# Mutations in an antibody Fv modelled against a mycobacterial MFS transporter

The target is an MFS transporter from Mycobacterium sp.

Target sequence: VRYQVPAESLHDFMEAMTAVRQSRLRTGGHSWRLYHSAGQPDTFLERFTVGSWTEFERQRTERWLEYDTYGIKKAISFTVDRDRMYEYFLALRIRR

Starting Fv, with VH and VL each numbered sequentially: VH: QVQLVESGAEVKKPGSSVKVSCKASGGIFRNYGFSWVRQAPGQGPEWMGGILPFFRATKYAPKFQGRVTITADDFAGTVYMELSSLRSEDTAMYYCAKGLEPEFWDDLDVWGKGTTVTVSS VL: QSVLTQPPSVSAAPGQKVTISCSGSSSNIGKNFVSWYQQLPGTAPKLLIYDDNKRPSGIPDRFSGSKSGTSATLGITGLQTGDEADYYCGTLGGSGIVTLVFGGGTKLTVL

Co-folded model of the target and the binder:
């Protein structure tokens, strides 16, 4: 998930991302990281991994709570350019 | 720019079912959440349910639980709403709408023009 | 009928200011963001305010939103005849915050 965060909102955004991390991990995510773009100072990238397609669907169908909705919406409330895009990738196995 | 187009108006008898479609165009369908909202003549909007197509995750308003089914076809870019056991009080304008934020079906920023479902004997 | 209570109507003259209230509870407005919708006659609702006080692109700044406790308020300044519409508040509500609820609506008349 890609975020645009104005400098004046950065502290509040970072604080709110604690709840977002917990939501991602609790709903089936792992390897959660938040990156700051080296070339675009207001751009942040949230990245996490889900173990399978079935686990991905269970995130929202079985594991999602009202706390998760509010927590993510709170973090988003500190961002601009609300036309953010979620991108989904399948892990490839490279032979050693 | 996202656009939403509902299927055409329908006249139904009590006890039957109706299935309304909503074609989404101009965006990335699987990133959006969608809601179905109805509005009876002279009344306010009433949320029926929502869907996150990518997760196959649905939520239904308690009033419609057991009578409404919301589905999606990602390939067709289309959301469906089926309402069963129709009554005269189900006569209303039915809207599909898209959530403002990806992966959410609330804060409805794009609406279809709506389609009328009339239930009469 | 509605979990969110709005006055049934308000009126004011062109150029004046009006406010529209939306009263809820701690299970909805008290812990969730509020949105406002404008419905012009014969049209679909249009998102006017989200996140309590933010305007989507294309909404003029004479429309404003605020929230205090379990109540939200839509403010409209510089009233125009084109503002005659029904106005609805909306928020996540009900048991478990899994449903979208709307207010009963307020009819604005510009005299």
């Amino acid at each position: 998930v890609r975020y645009q965060v104005p400098a004046e909102s950065l502290h509040d955004f970072m604080e709110a991302m604690t709840a977002v991390r917990q939501s991602r991990l609790r709903t089936g995510g792992h390897s959660w990281r938040l990156y700051h773009s080296a070339g675009q100072p207001d751009t942040f990238l949230e990245r996490f991994t889900v173990g399978s397609w079935t686990e991905f669907e269970r995130q929202r169908t079985e594991r999602w709570l009202e706390y998760d909705t509010y927590g993510i919406k709170k973090a988003i409330s500190f961002t601009v350019d609300r036309d953010r895009m979620y991108e989904y990738f399948l892990a490839l196995r490279i032979r050693r | 720019q996202v656009q939403l187009v509902e299927s055409g108006a329908e006249v139904k008898k009590p006890g039957s079912s109706v299935k309304v479609s909503c074609k989404a165009s101009g965006g990335i369908f699987r990133n959006y959440g969608f809601s179905w909202v109805r509005q009876a003549p002279g009344q306010g909007p009433e949320w029926m349910g929502g869907i996150l197509p990518f997760f196959r995750a649905t939520k239904y308003a308690p009033k419609f639980q057991g009578r409404v089914t919301i589905t999606a076809d990602d390939f067709a870019g289309t959301v469906y709403m089926e309402l069963s056991s129709l009554r005269s009080e189900d006569t209303a304008m039915y809207y599909c709408a898209k959530g403002l934020e990806p992966e959410f079906w609330d804060d409805l920023d794009v609406w279809g023009k709506g389609t009328t479902v009339t239930v009469s004997s | 009928q509605s979990v969110l209570t709005q006055p049934p109507s308000v009126s004011a003259a062109p150029g004046q200011k009006v406010t529209i209230s939306c009263s809820g509870s701690s299970s909805n407005i008290g812990k969730n963001f509020v949105s406002w919708y404008q419905q012009l006659p014969g049209t679909a609702p249009k998102l006017l305010i989200y996140d309590d006080n933010k305007r989507p692109s294309g909404i003029p700044d004479r429309f404003s939103g605020s929230k205090s406790g379990t109540s939200a308020t839509l403010g409209i300044t510089g009233l125009q005849t084109g503002d005659e519409a029904d106005y609805y508040c909306g928020t996540l509500g009900g048991s478990g915050i899994v449903t979208l609820v709307f207010g009963g609506g307020t009819k604005l008349t510009v005299l």

None of these binders has been made or assayed; all structures and binding effects are predictions.

## Candidate 1

VL Leu92→Pro: a worse predicted binder than the starting design, which remains the current lead. Leucine grazes target Thr69 and Lys73, whereas proline reaches only Lys73. VH Glu103 also loses its hydrogen bond to target Tyr88 while gaining a salt bridge to Arg24, so the cost may be indirect.

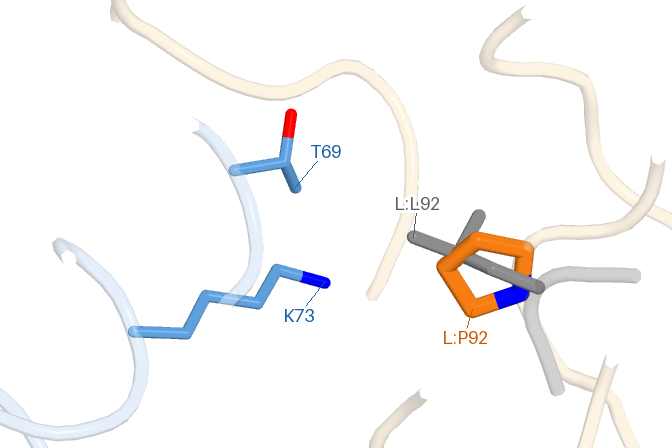
VL Leu92→Pro beside target Thr69 and Lys73, with the old side chain gray, the new orange and target residues blue. Dashes in these pictures mark polar contacts in a single prediction; the text goes by what most predictions agree on, which may be fewer bonds.

## Candidate 2

Following VH Ile28→Ser, Arg56→Asn and Phe104→Glu with VL Gly96→Lys, predicted affinity decreases sharply from the current lead's. The complex cannot be modelled reliably. Likely costs are removing the charge that pairs VH Arg56 with target Glu57 and putting a carboxylate where VH Phe104 meets target Thr69, Ile72 and Lys73.

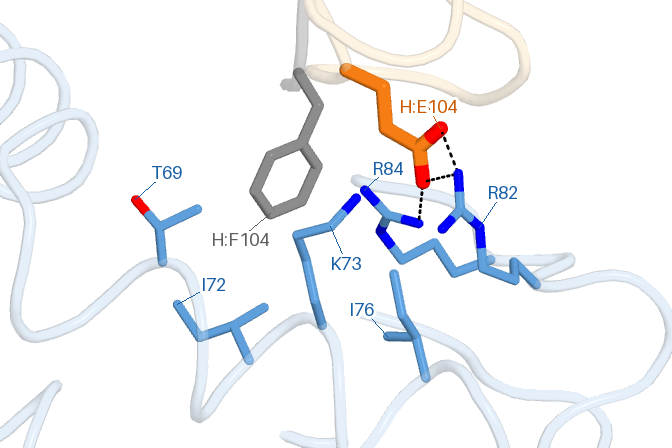
VH Phe104→Glu near target Thr69, Ile72 and Lys73.

## Candidate 3

The Fv with VH Ile28→Leu, VH Phe54→Glu and VL Phe33→Glu is expected to bind less avidly than the current lead. Its placement is uncertain. In the lead, VH Phe54 lies against target Trp53, Phe56 and Tyr88, and VL Phe33 against target Tyr70, Lys73 and Lys74; glutamate probably cannot replace this packing.

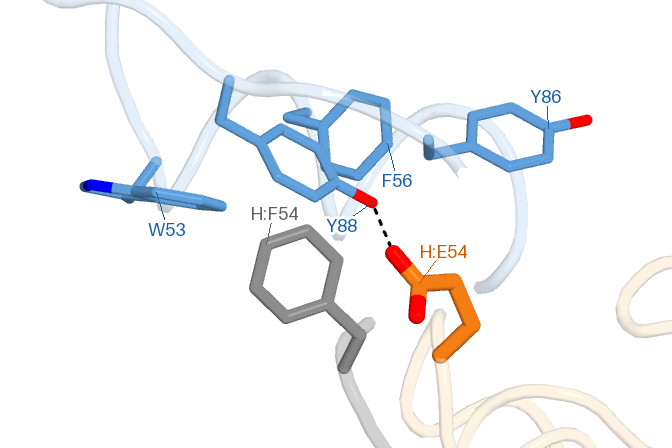
VH Phe54→Glu near target Trp53, Phe56 and Tyr88.

## Candidate 4

VH Glu103→Asp leaves the predicted hold on the target about as it was, and the lead stands. The shorter acid keeps the salt bridge and backbone hydrogen bond to target Arg60, and bonds to Tyr86 in place of Tyr88. Either length apparently serves.

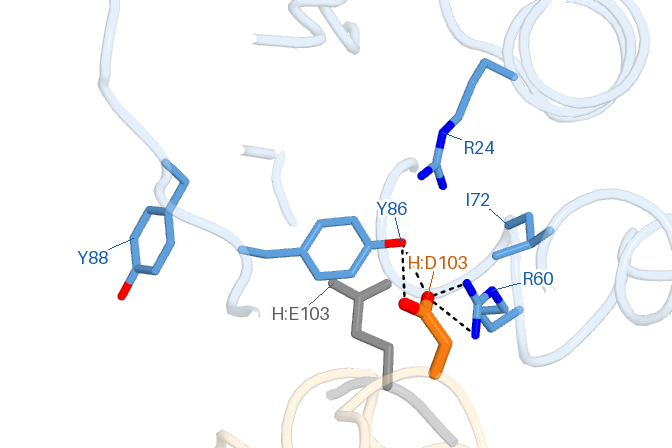
VH Glu103→Asp near target Arg60, Tyr86 and Tyr88.

## Candidate 5

VL Lys54→Gly: a worse binder than the current lead, by prediction. Glycine has no side chain to replace lysine's hydrogen bond to the backbone of target Ser77. That may explain the decline, although no dependable structure confirms it.

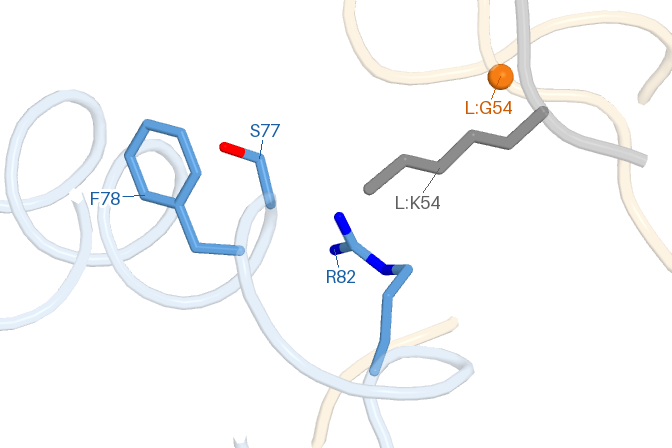
VL Lys54→Gly near target Ser77, Phe78 and Arg82.

## Candidate 6

After VH Asn31→Ser, Pro102→Ala and Asp106→Tyr with VL Gly96→Asp, computed affinity decreases relative to the current lead. VH Ala102 retains proline's contact with target Tyr86, while VH Ser31 and VL Asp96 make no lasting contact. VH Tyr106 rests against target Lys73 without aspartate's salt bridge, a plausible source of the loss.

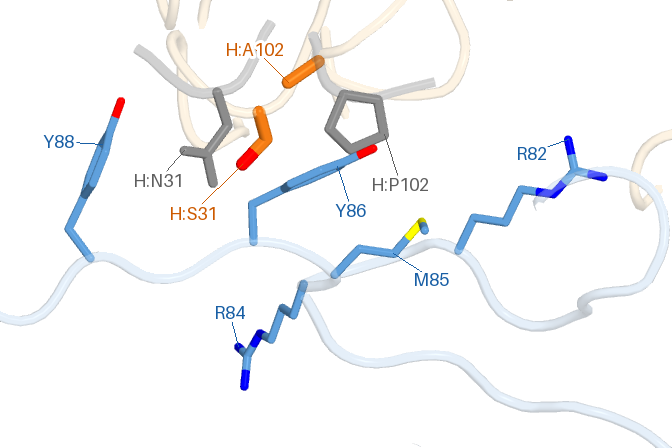
VH Pro102→Ala and Asn31→Ser near target Arg84, Met85 and Tyr86.

## Candidate 7

With VH Asp106→Glu and VL Lys31→Leu, Leu92→Ile and Gly96→Pro, the Fv is predicted to bind far less avidly than the current lead. No trustworthy binding geometry emerges. Leucine cannot reproduce the salt bridge from VL Lys31 to target Glu66, and lengthening VH Asp106 may disturb its pairing with target Lys73.

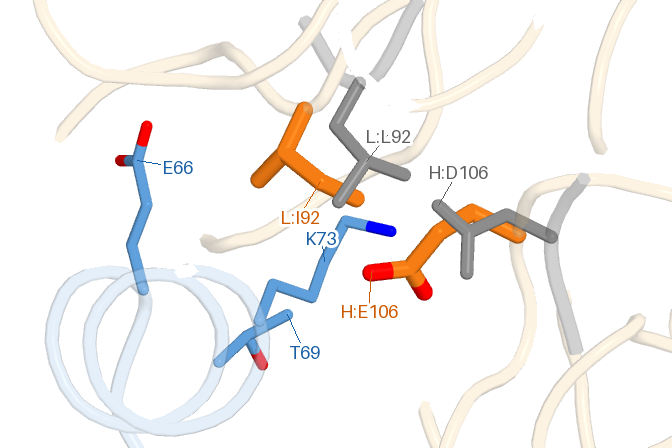
VH Asp106→Glu and VL Leu92→Ile near target Glu66, Thr69 and Lys73.

## Candidate 8

VH Phe104→Leu with VL Tyr50→Arg, Lys54→Arg and Gly96→Arg leaves the modelled hold essentially unchanged, and none is retained. VL Arg50, a framework residue, adds a salt bridge to target Asp81, and VL Arg54 preserves the bond to target Ser77. VH Leu104 keeps target Ile72 and Lys73 but loses Thr69. The Fv shifts and VH Glu103 loses hydrogen bonds, so gains and losses may cancel.

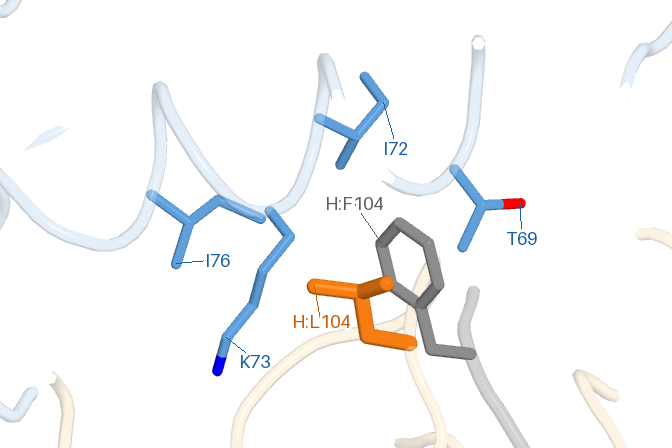
VH Phe104→Leu near target Thr69, Ile72 and Lys73.

## Candidate 9

VH Asn31→Leu: a better predicted binder, which becomes the current lead. Asparagine only brushes target Tyr86, whereas leucine sits against Tyr88, plausibly a favorable nonpolar contact. Elsewhere, VH Lys59 gains a hydrogen bond to the target Thr61 backbone, and target Glu66 trades its salt bridge with VL Lys31 for packing with VL Leu92.

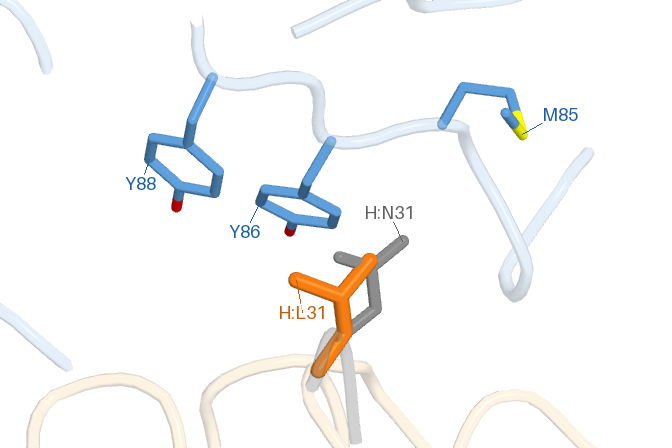
VH Asn31→Leu near target Met85, Tyr86 and Tyr88.

## Candidate 10

Following VH Ala57→Ile, VH Asp107→His and VL Ser27→Gly, predicted affinity falls far below the current lead's. The bound arrangement is unresolved. Isoleucine may crowd target Arg60 and Thr61, where alanine fits, and histidine removes an acid paired with target Lys73.

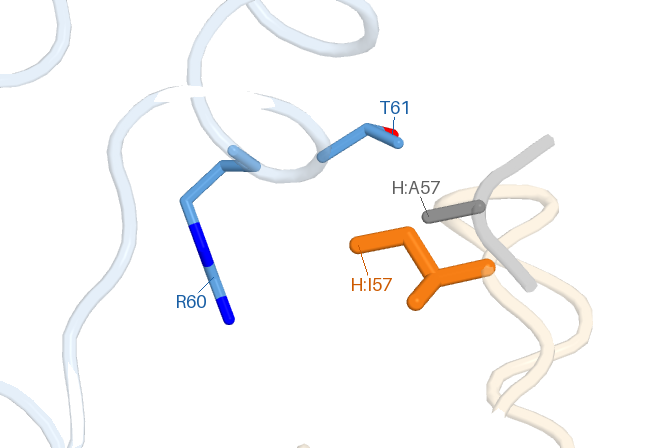
VH Ala57→Ile near target Arg60 and Thr61.

## Candidate 11

The Fv with VH Phe54→Ile, Pro102→Lys and Trp105→Tyr is expected to bind more avidly than the current lead, and replaces it. VH Lys102 keeps the contact with target Tyr86 while adding a salt bridge to Asp83 and a hydrogen bond to the Arg84 backbone. VH Ile54 retains target Trp53 and Tyr88 but loses Phe56, and neither residue at VH 105 engages the target steadily. The new polar bonds may contribute, but no mutation is isolated.

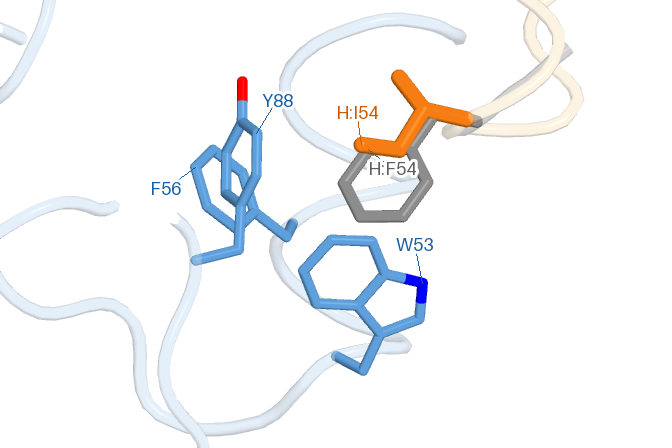
VH Phe54→Ile near target Trp53, Phe56 and Tyr88.

## Candidate 12

VH Ala57→Gly and Glu101→Tyr with VL Phe33→Leu and Ser95→Gly leave the predicted hold looser than the current lead's. VH Tyr101 lies against target Lys73, Ile76 and Arg82 but forfeits glutamate's salt bridge to Arg84 and hydrogen bond to Tyr86. The bridge from VH Lys102 to target Asp83 also disappears. Reduced packing by VH Gly57 and VL Leu33 may compound these losses.

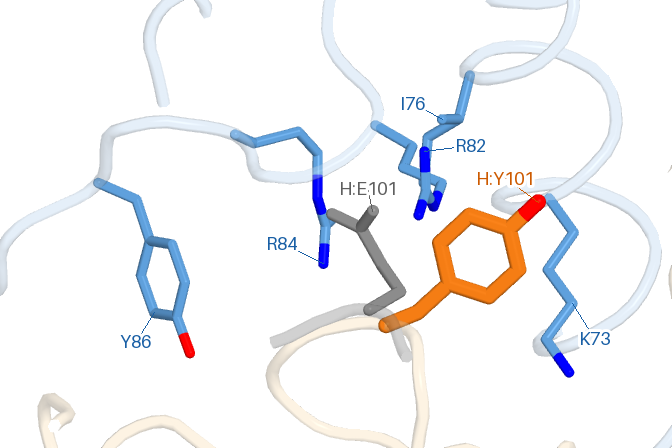
VH Glu101→Tyr near target Ile76, Arg82 and Arg84.

## Candidate 13

VH Leu52→Phe, Phe55→Trp and Asp106→Glu with VL Leu92→Trp: a far worse predicted binder than the current lead. VH Trp55 gains target Glu57 but loses Trp53 and Tyr88, VH Phe52 makes no stable contact, and VH Glu106 loses the salt bridge to target Lys73. Broader packing by VL Trp92 and a new bridge from VL Asp51 to that lysine apparently cannot compensate.

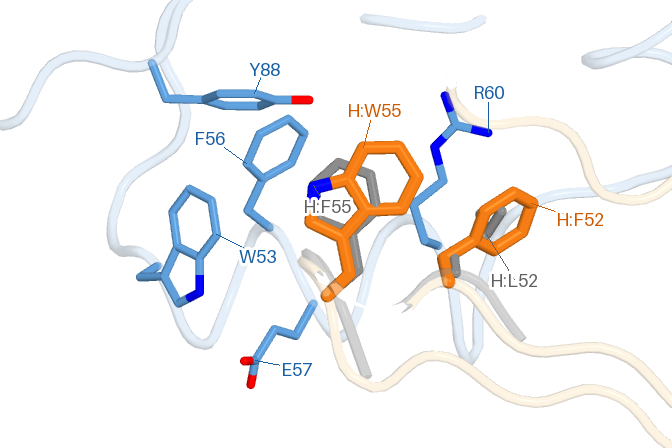
VH Phe55→Trp and Leu52→Phe near target Phe56, Glu57 and Arg60.

## Candidate 14

After VH Leu31→Asn with VL Asp51→Ser, Leu92→Pro and Ser95→Lys, computed affinity increases, making this candidate the current lead. VL Lys95 forms a backbone hydrogen bond to target Glu66, which serine only skimmed. VL Pro92 keeps target Glu66 but loses Thr69, and VL Ser51 gives up marginal contacts. The restored VH Asn31 now rests against target Tyr88. Since the proline alone was unfavorable earlier and the reversion undoes an earlier gain, their effects may depend on context or be outweighed here.

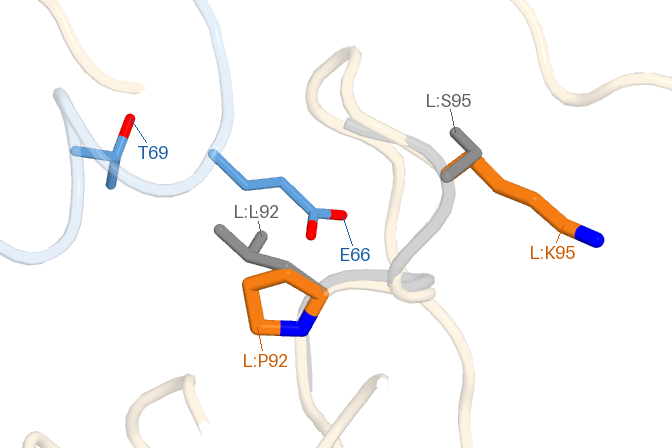
VL Leu92→Pro and Ser95→Lys near target Glu66 and Thr69.

## Candidate 15

With VH Lys102→Glu, Phe104→Leu and Asp106→Ala, the Fv is predicted to bind far less avidly than the current lead. No reliable complex is obtained. Charge reversal at VH 102 may repel target Asp83, and alanine cannot form a salt bridge with target Lys73. VH Leu104, tolerated in candidate 8, is a less likely cause.

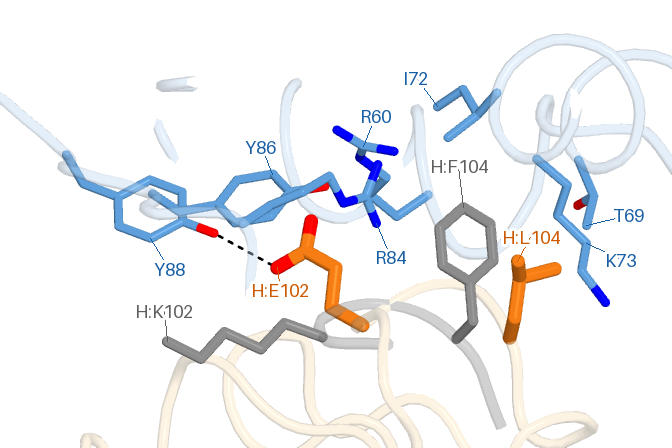
VH Lys102→Glu and Phe104→Leu near target Ile72, Lys73, Arg84 and Tyr86.

## Final design

Candidate 14 is the best overall, with predicted binding far better than that of the starting Fv. It carries VH Phe54→Ile, Pro102→Lys and Trp105→Tyr, and VL Asp51→Ser, Leu92→Pro and Ser95→Lys.

Final sequence: VH: QVQLVESGAEVKKPGSSVKVSCKASGGIFRNYGFSWVRQAPGQGPEWMGGILPIFRATKYAPKFQGRVTITADDFAGTVYMELSSLRSEDTAMYYCAKGLEKEFYDDLDVWGKGTTVTVSS VL: QSVLTQPPSVSAAPGQKVTISCSGSSSNIGKNFVSWYQQLPGTAPKLLIYSDNKRPSGIPDRFSGSKSGTSATLGITGLQTGDEADYYCGTPGGKGIVTLVFGGGTKLTVL

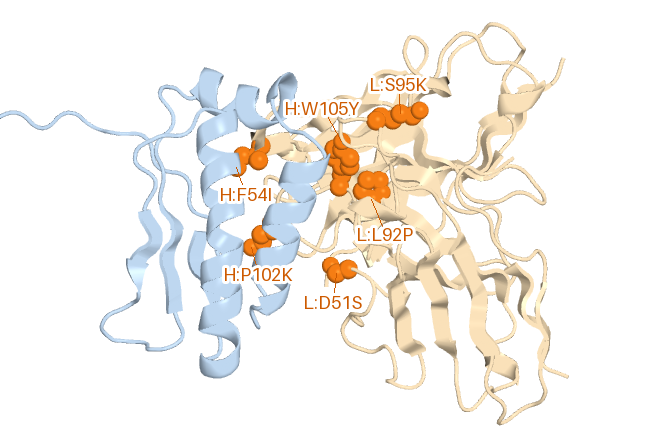
The final complex, with the target pale blue, the binder pale orange and side chains that differ from the start as orange spheres.

## What the predictions favor

The predictions favor a CDR-H3 matched to the target's charges: VH Glu101 against target Arg84, glutamate or aspartate at VH 103 against target Arg60, VH Asp106 and Asp107 against target Lys73, and VH Lys102 against target Asp83.

They also favor nonpolar side chains at VH 54 and 55 against the target's Phe56 and Tyr88 patch, phenylalanine or possibly leucine at VH 104 against target Ile72, and VL Phe33 across target Tyr70, Lys73 and Lys74. A compact VH Ala57 fits beside target Arg60 and Thr61, and VH 31 can reach target Tyr88 as leucine or asparagine. A long basic residue at VL 54 bonds to target Ser77, while the CDR-L3 backbone bonds to target Glu66.

The models argue against glycine at VL 54. With less certainty, because these mutations came in groups, they also disfavor acids at the hydrophobic positions or VH 102, extra bulk in CDR-H2, and replacing the acids at VH 101, 106 or 107, including the conservative VH Asp106→Glu.